# Reading a minibinder's interface with a bacterial tRNA-binding domain protein

The target was a bacterial tRNA-binding domain-containing protein, and the starting design was an 80-residue helical minibinder.

Target sequence: MTTITYEEFERVNLRSGTIVKVEEFPRAKKPAFKVWADFGPEIGVLQTSAQVTVHYTPQFLIGRQIVGCVNLGEKNIAGFTSQFLLVGFADESGAICLITVDPKVPNGQKMH

Starting design: SEELKELLKKLKEKYQEFMRLDNIRGALLKALAEAGKDKKLVKIVKDKLDEVRVKMGIAKNDMRNIIGMMIEVMEEEANQ

Backbone model:
Amino acid sequence: MTTITYEEFERVNLRSGTIVKVEEFPRAKKPAFKVWADFGPEIGVLQTSAQVTVHYTPQFLIGRQIVGCVNLGEKNIAGFTSQFLLVGFADESGAICLITVDPKVPNGQKMH
Amino acid sequence: SEELKELLKKLKEKYQEFMRLDNIRGALLKALAEAGKDKKLVKIVKDKLDEVRVKMGIAKNDMRNIIGMMIEVMEEEANQ
């Protein structure tokens, strides 16, 4: 297993955010939602496409605190620009389970 | 085209929403300045400013998305 430095770890800009808007994404090649998250006043509201349709509905997602990587650059997916990576883990079926913060923290906090 | 006309209508609606939110933000900033040392009022106004900031962020992204869709339609029509 290749090791990394603490400095390399810190270059991955992982931030706390809260989902504030969710839309269906029918043009996506794989089932996905459009997700907007507030990463606090410094970073602002960012949007992404996320394959989180198995365990989640839009209503269940709104208000959820999540973790996003905000420094991977932008990617256009089916005419929709993704500005962050909504991070999670695959369960036994391969469906994505999201990371949350408990207790809740301010939006925009950097992961250490 | 009818697709572009519909997108333009949506863009205008989002721009108007953004401008309405900006006016509310201006009024809240004025209220914050007038609140002085009233801790309860300051917190209320700051919470409302935060809500408006988030809504303006969403509206900005919505306008960007609509513009992107308009560009795609225009490119498709140009390529025929």

Every structure and binding outcome below came from computational prediction, not from experiment.

The binder laid its second helix across the target's strands and neighboring loops. At one end, binder Arg53 formed a salt bridge with target Asp38. Binder Val54 and Ile58 then covered target Val20, and binder Asn61 and Asn65 met target Trp36 and Phe80, respectively. Further salt bridges joined binder Asp62, Arg64 and Glu72 to target Lys21, Glu74 and Arg27, in that order.

Each round mutated the best design so far, called the incumbent, and was judged against it. Mutation labels always refer to the binder.

## Round 1: D62E/G68N

With D62E/G68N included, the binder was predicted to outbind the starting design. Binder Glu62 kept the salt bridge that aspartate had made with target Lys21, although it also lay near the negative target Glu23. Binder Asn68 grazed target Thr81, where glycine had made no lasting contact, and binder Lys14 no longer sat near the similarly charged target Lys21.

Glutamate's extra reach may have suited the bridge, and replacing glycine may have steadied the helix, but the effects could not be separated. The double mutant became the incumbent.

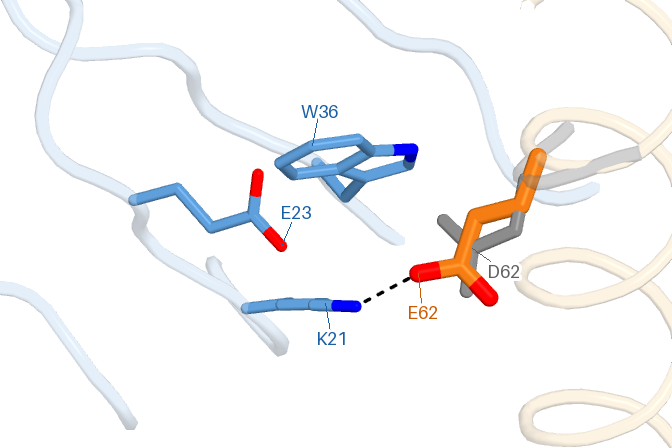
D62E beside target Lys21, Glu23 and Trp36, with the old side chain in gray, the new one in orange and target residues in blue. In every panel, a dashed line is a polar contact in that particular model; only those that persist from model to model count as bonds in the text.

## Round 2: R53H/N65Y

Variant R53H/N65Y showed a large loss in predicted affinity, and the model could not place it reliably on the target. In the incumbent, binder Arg53 had bridged to target Asp38, hydrogen-bonded to the Gly40 backbone and rested against Gly40 and Pro41. Binder Asn65 had hydrogen-bonded to target Gln47 and leaned on Phe80.

Histidine is shorter than arginine and mostly neutral, while tyrosine is much bulkier than asparagine. Either could have been responsible, and neither was kept.

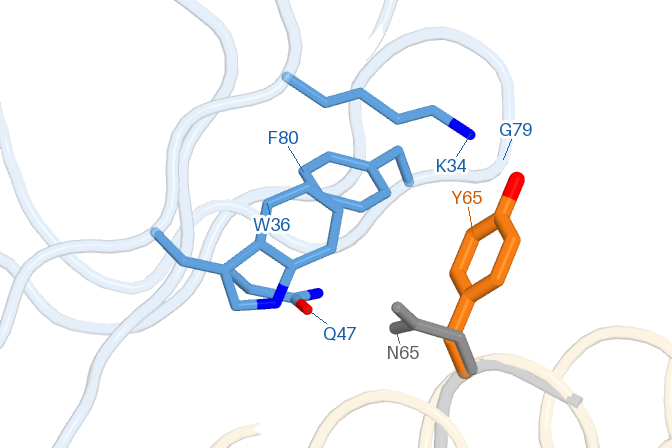
N65Y laid onto the earlier design's pose, with target Trp36, Gln47 and Phe80.

## Round 3: E62K

In this binder, E62K reduced predicted binding. The charge reversal swapped partners: binder Lys62 formed a salt bridge with target Glu23 and lay against Trp36 and Lys21, whose positive charge it now shared. Binder Asn61 also gained contact with target Gln47.

The added contacts did not compensate, suggesting that pairing with target Lys21 was worth more than pairing with Glu23. Binder Glu62 stayed.

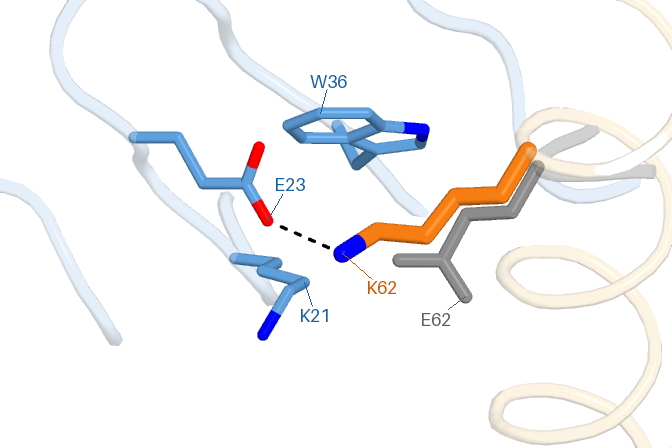
E62K with target Lys21, Glu23 and Trp36.

## Round 4: V54W/I58F

V54W/I58F made predicted binding far weaker, leaving no dependable bound arrangement. Binder Val54 had nestled against target Val20, Asp38 and Val45, and binder Ile58 against target Val20 and Lys21.

Both replacements were hydrophobic, but a helix lying close to a sheet has limited room for aromatic rings. Crowding at one or both positions was a plausible cause, and the pair was discarded.

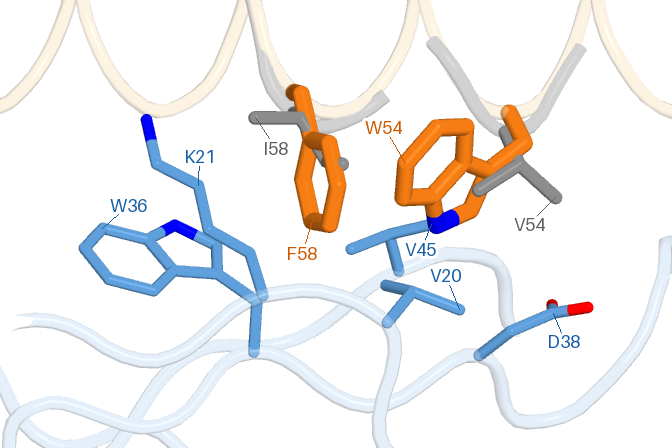
V54W/I58F laid onto the earlier design's pose, with target Val20, Lys21, Asp38 and Val45.

## Round 5: V54Q/G57I

Carrying V54Q/G57I, the binder was expected to fall far short of the incumbent. Again, no trustworthy complex emerged. Glutamine put a polar group where binder Val54 had covered the target's valines, and isoleucine added a branched side chain where binder Gly57 had just brushed target Val45.

Glycine can let a helix approach a surface closely, so filling that space may have forced the partners apart, though the polar substitution could equally have been the cause. The incumbent stood.

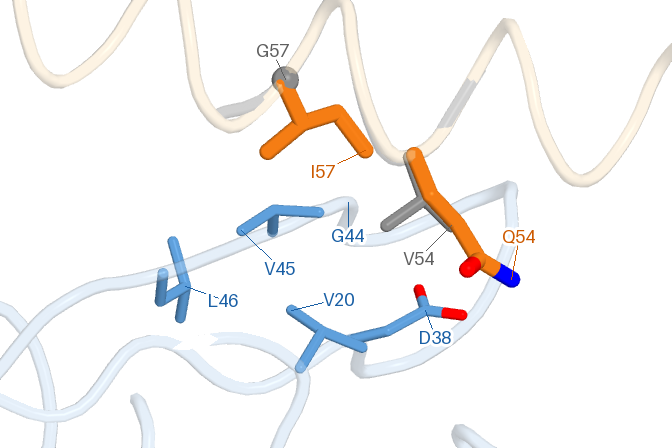
V54Q/G57I laid onto the earlier design's pose, with target Val20, Asp38 and Val45.

## Round 6: R53Q/R64L

For variant R53Q/R64L, computed affinity dropped sharply. Neither new side chain held on to the target, so the salt bridges from binder Arg53 to target Asp38 and from binder Arg64 to target Glu74 both vanished. Binder Asn61 picked up contact with target Gln47.

Losing charge pairs on both flanks probably explained the result, although each one's share was unclear. Both arginines were retained.

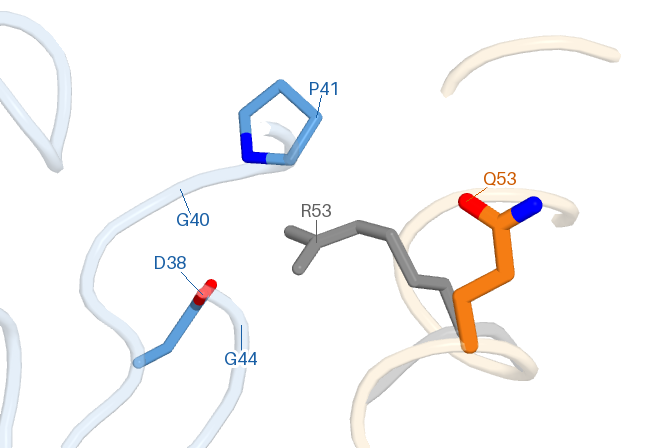
R53Q with target Asp38, Gly40 and Pro41.

## Round 7: R53N

R53N greatly reduced modelled binding. Binder Asn53 kept none of arginine's contacts with target Asp38, Gly40 and Pro41. Binder Asp50 was no longer close to the similarly charged target Asp38, but any relief was evidently insufficient.

This single mutation isolated position 53. Asparagine can form hydrogen bonds, but it apparently lacked the reach and charge this site needed, and it was not adopted.

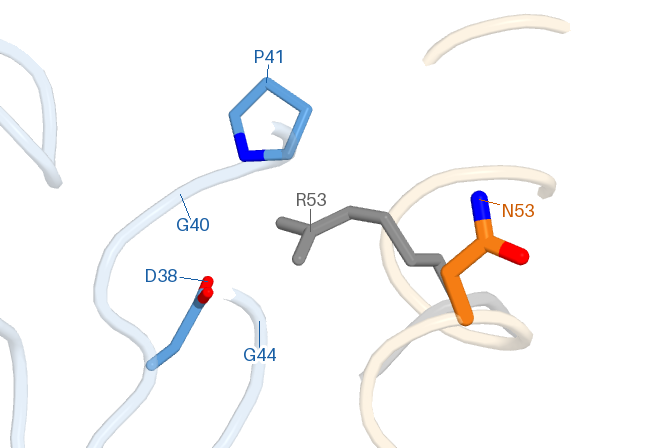
R53N with target Asp38, Gly40 and Pro41.

## Round 8: N65S

N65S made binding weaker in the prediction. Binder Ser65 preserved the hydrogen bond to target Gln47 but lost asparagine's contact with Phe80. Nearby, target Trp36 lost touch with binder Asn61 and met binder Ile58 instead.

The hydrogen bond alone therefore seemed insufficient, with asparagine's larger amide also supplying useful packing. Binder Asn65 remained.

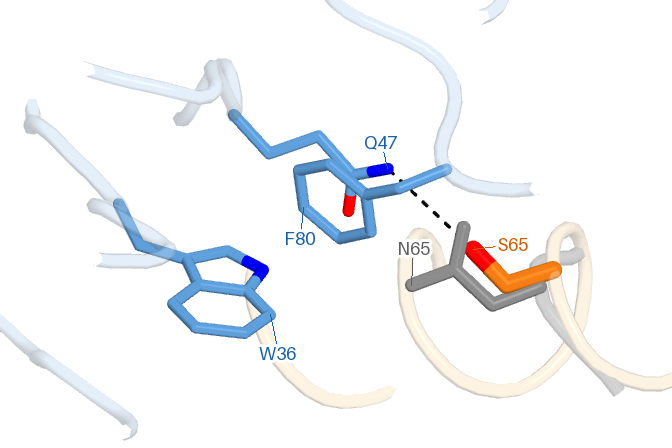
N65S with target Trp36, Gln47 and Phe80.

## Round 9: N61L

With N61L in place, the binder was predicted to outperform the incumbent. Binder Asn61 had touched target Trp36 and hydrogen-bonded to the backbone of target Val45. Leucine gave up that bond but fitted against target Trp36, Val45, Leu46 and Gln47. Binder Lys14 also returned to the vicinity of target Lys21.

Burying a largely nonpolar patch probably repaid the lost hydrogen bond, especially since an amide must shed water to enter an interface. This variant became the incumbent.

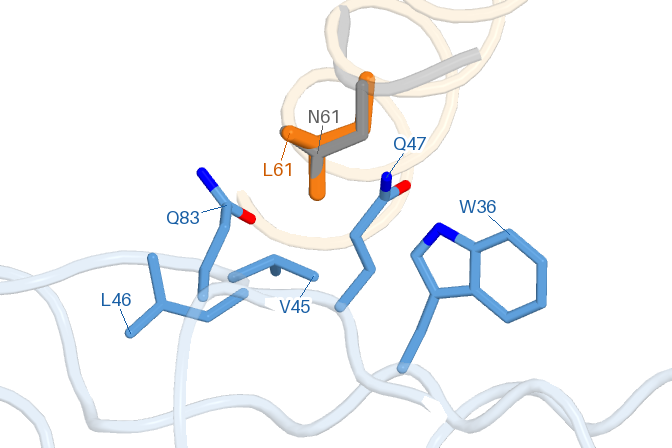
N61L with target Trp36, Val45, Leu46 and Gln47.

## Round 10: E62P

Variant E62P brought a steep fall in predicted affinity. Binder Pro62 made no persistent contact, so the bridge to target Lys21 was gone. Binder Leu61 also lost target Trp36, and binder Asn65 lost its hydrogen bond to target Gln47.

Proline cannot donate the backbone hydrogen bond a helix needs, so local distortion may have spread the damage to its neighbors. The mutation was dropped.

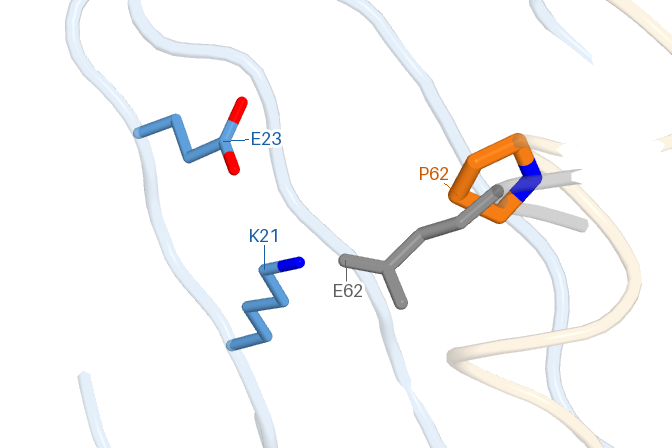
E62P with target Lys21 and Glu23.

## Round 11: L61T/E62K

In this binder, L61T/E62K strongly reduced computed binding. Binder Thr61 touched the same residues as leucine and added hydrogen bonds to target Trp36 and Gln47. Binder Lys62 again paired with target Glu23 while sitting near Lys21. Binder Asn65 gained hydrogen bonds to target Gly79 and Thr81, whereas binder Val54 lost target Val45.

Extra hydrogen bonds thus did not guarantee a better design. E62K had already been unfavorable alone, and threonine may have added a cost by burying less nonpolar surface. Neither was carried forward.

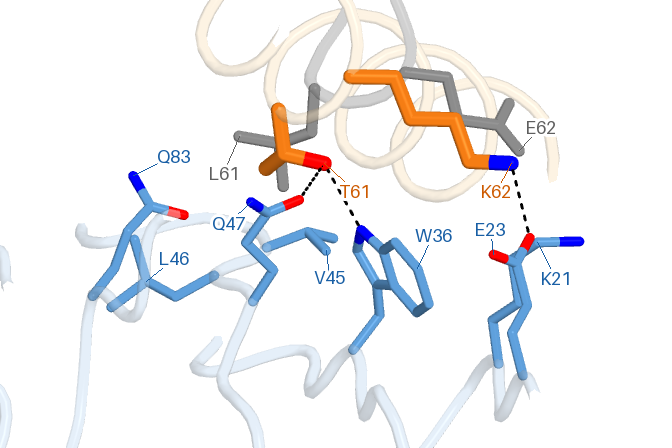
L61T/E62K with target Lys21, Glu23, Trp36, Val45 and Gln47.

## Round 12: L41A

L41A made no appreciable difference to predicted binding. Binder position 41 lay on the second helix but away from the interface, and neither leucine nor alanine engaged the target. Both residues favor helices, which may explain the tolerance. The incumbent was unchanged.

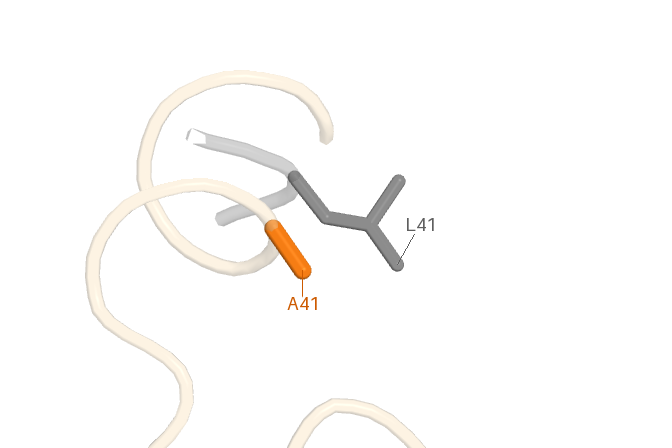
L41A, with no target residue near enough to be drawn.

## Round 13: R53Q

With R53Q alone, the binder was expected to underperform the incumbent. Binder Gln53 lost the salt bridge to target Asp38, the hydrogen bond to the Gly40 backbone and the contact with Pro41.

Even a fairly long polar residue could not stand in for arginine. The loss was milder than in round 6, but this design had both binder Arg64 and Leu61, so the difference could not be assigned to either. Arginine stayed.

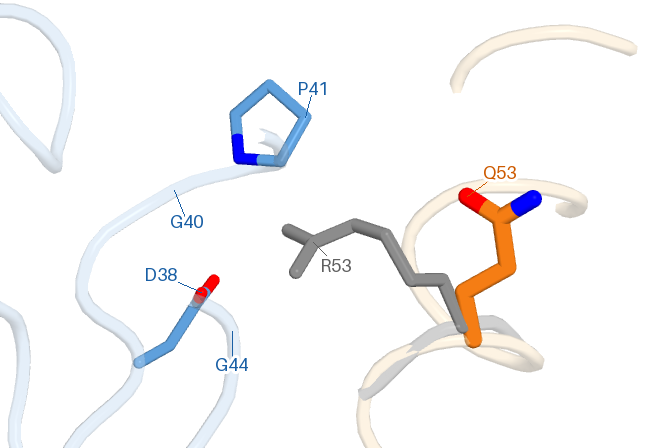
R53Q with target Asp38, Gly40 and Pro41.

## Round 14: V45I

Variant V45I showed essentially no change in modelled affinity. This was the binder's own Val45, which made no sustained contact with the target, and isoleucine made none either. A conservative swap outside the interface offered little to gain or lose, and it was not kept.

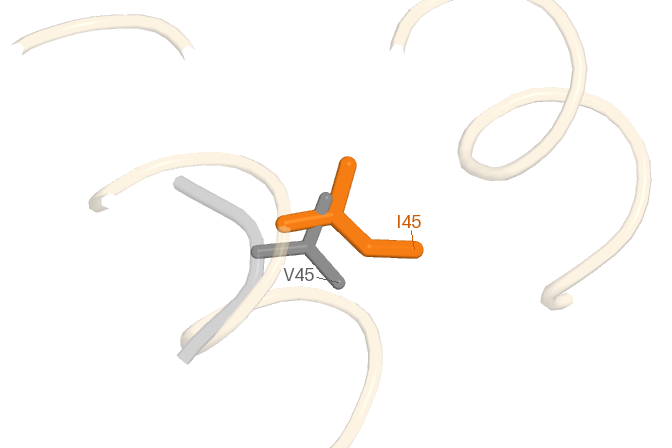
Binder mutation V45I, with no target residue close enough to appear.

## Round 15: R53S/L61N

R53S/L61N cut predicted binding severely. Binder Ser53 lost all of arginine's contacts. Binder Asn61 recovered its hydrogen bond to the backbone of target Val45 and still touched Trp36, but lacked leucine's broader packing.

Earlier single mutations had favored both arginine at 53 and leucine at 61, so both changes probably contributed. The incumbent held.

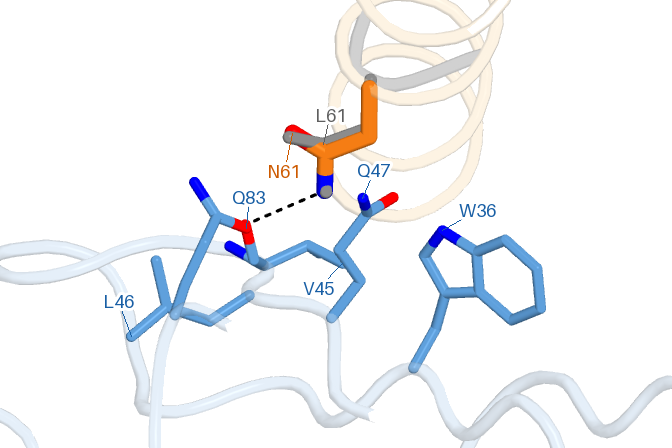
L61N with target Trp36, Val45, Leu46 and Gln47.

## Round 16: D50N/V73T

D50N/V73T left predicted binding about the same. Neutralizing binder Asp50 removed a negative charge near target Asp38, and the new asparagine made no stable contact. Binder position 73 stayed clear of the target as either valine or threonine.

The apparent repulsion was probably mild, unless the two mutations offset each other. Neither was adopted.

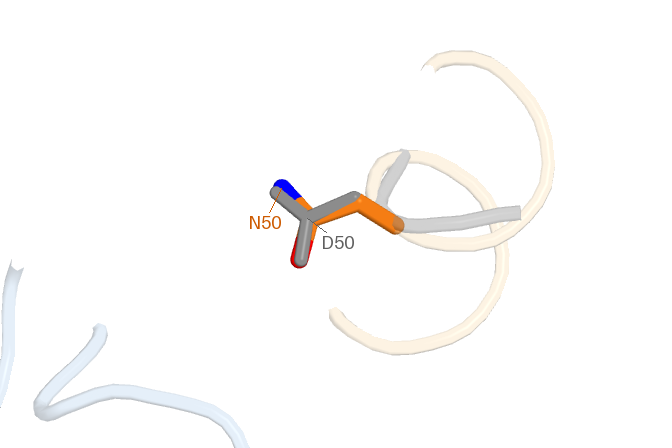
D50N, with no target residue within drawing range.

## Round 17: V54N/N68S

Given V54N/N68S, the binder was predicted to trail the incumbent by a wide margin. Binder Asn54 still touched target Asp38 but lost target Val20 and Val45, and binder Ser68 lost the light contact with target Thr81. Binder Arg53, though unmutated, lost its salt bridge to target Asp38 and its hydrogen bond to Gly40.

Binder Val54 may therefore have helped seat the neighboring arginine, although N68S could not be excluded as a cause. The pair was set aside.

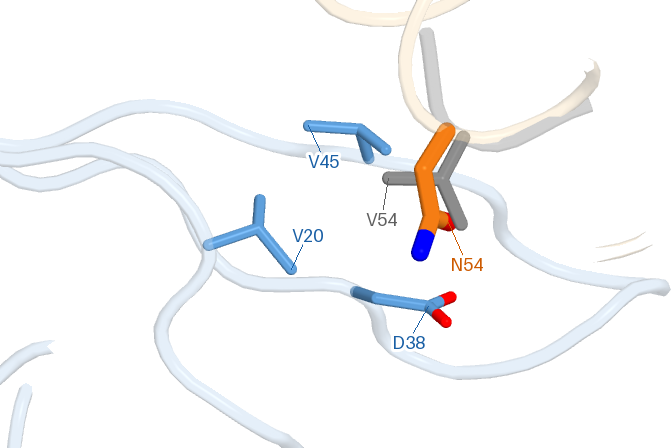
V54N with target Val20, Asp38 and Val45.

## The resulting design

The best design overall came from round 9 and carried N61L/D62E/G68N. It was predicted to bind far better than the starting design, with a confidently modelled interface.

Final design: SEELKELLKKLKEKYQEFMRLDNIRGALLKALAEAGKDKKLVKIVKDKLDEVRVKMGIAKLEMRNIINMMIEVMEEEANQ

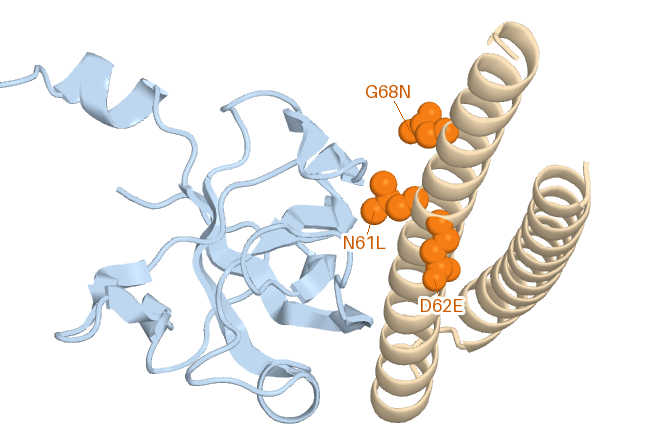
The whole final complex, with the target in pale blue, the binder in pale orange and side chains that differ from the start as orange spheres.

## What this target wants from a binder

The predictions favored a helix with a nonpolar center and matched charges at its edges. In the center, they favored leucine at binder position 61, against target Trp36, Val45, Leu46 and Gln47. They also supported keeping binder Val54 and Ile58 over target Val20, with little bulk at 57, although those positions were only mutated in pairs.

At the edges, the predictions favored arginine at binder position 53 for target Asp38 and the adjoining loop, an acidic residue at 62 for target Lys21, and asparagine at 65 for target Gln47 and Phe80. Binder Arg64 paired with target Glu74 but was never tested alone. The changes tried at binder positions 41, 45, 50 and 73 mattered little.

The predictions argued against replacing binder Arg53, shrinking Asn65, or putting lysine or proline at 62. More tentatively, they disfavored aromatic bulk at 54 and 58, polar residues at 54, and trading nonpolar packing at 61 for hydrogen bonds.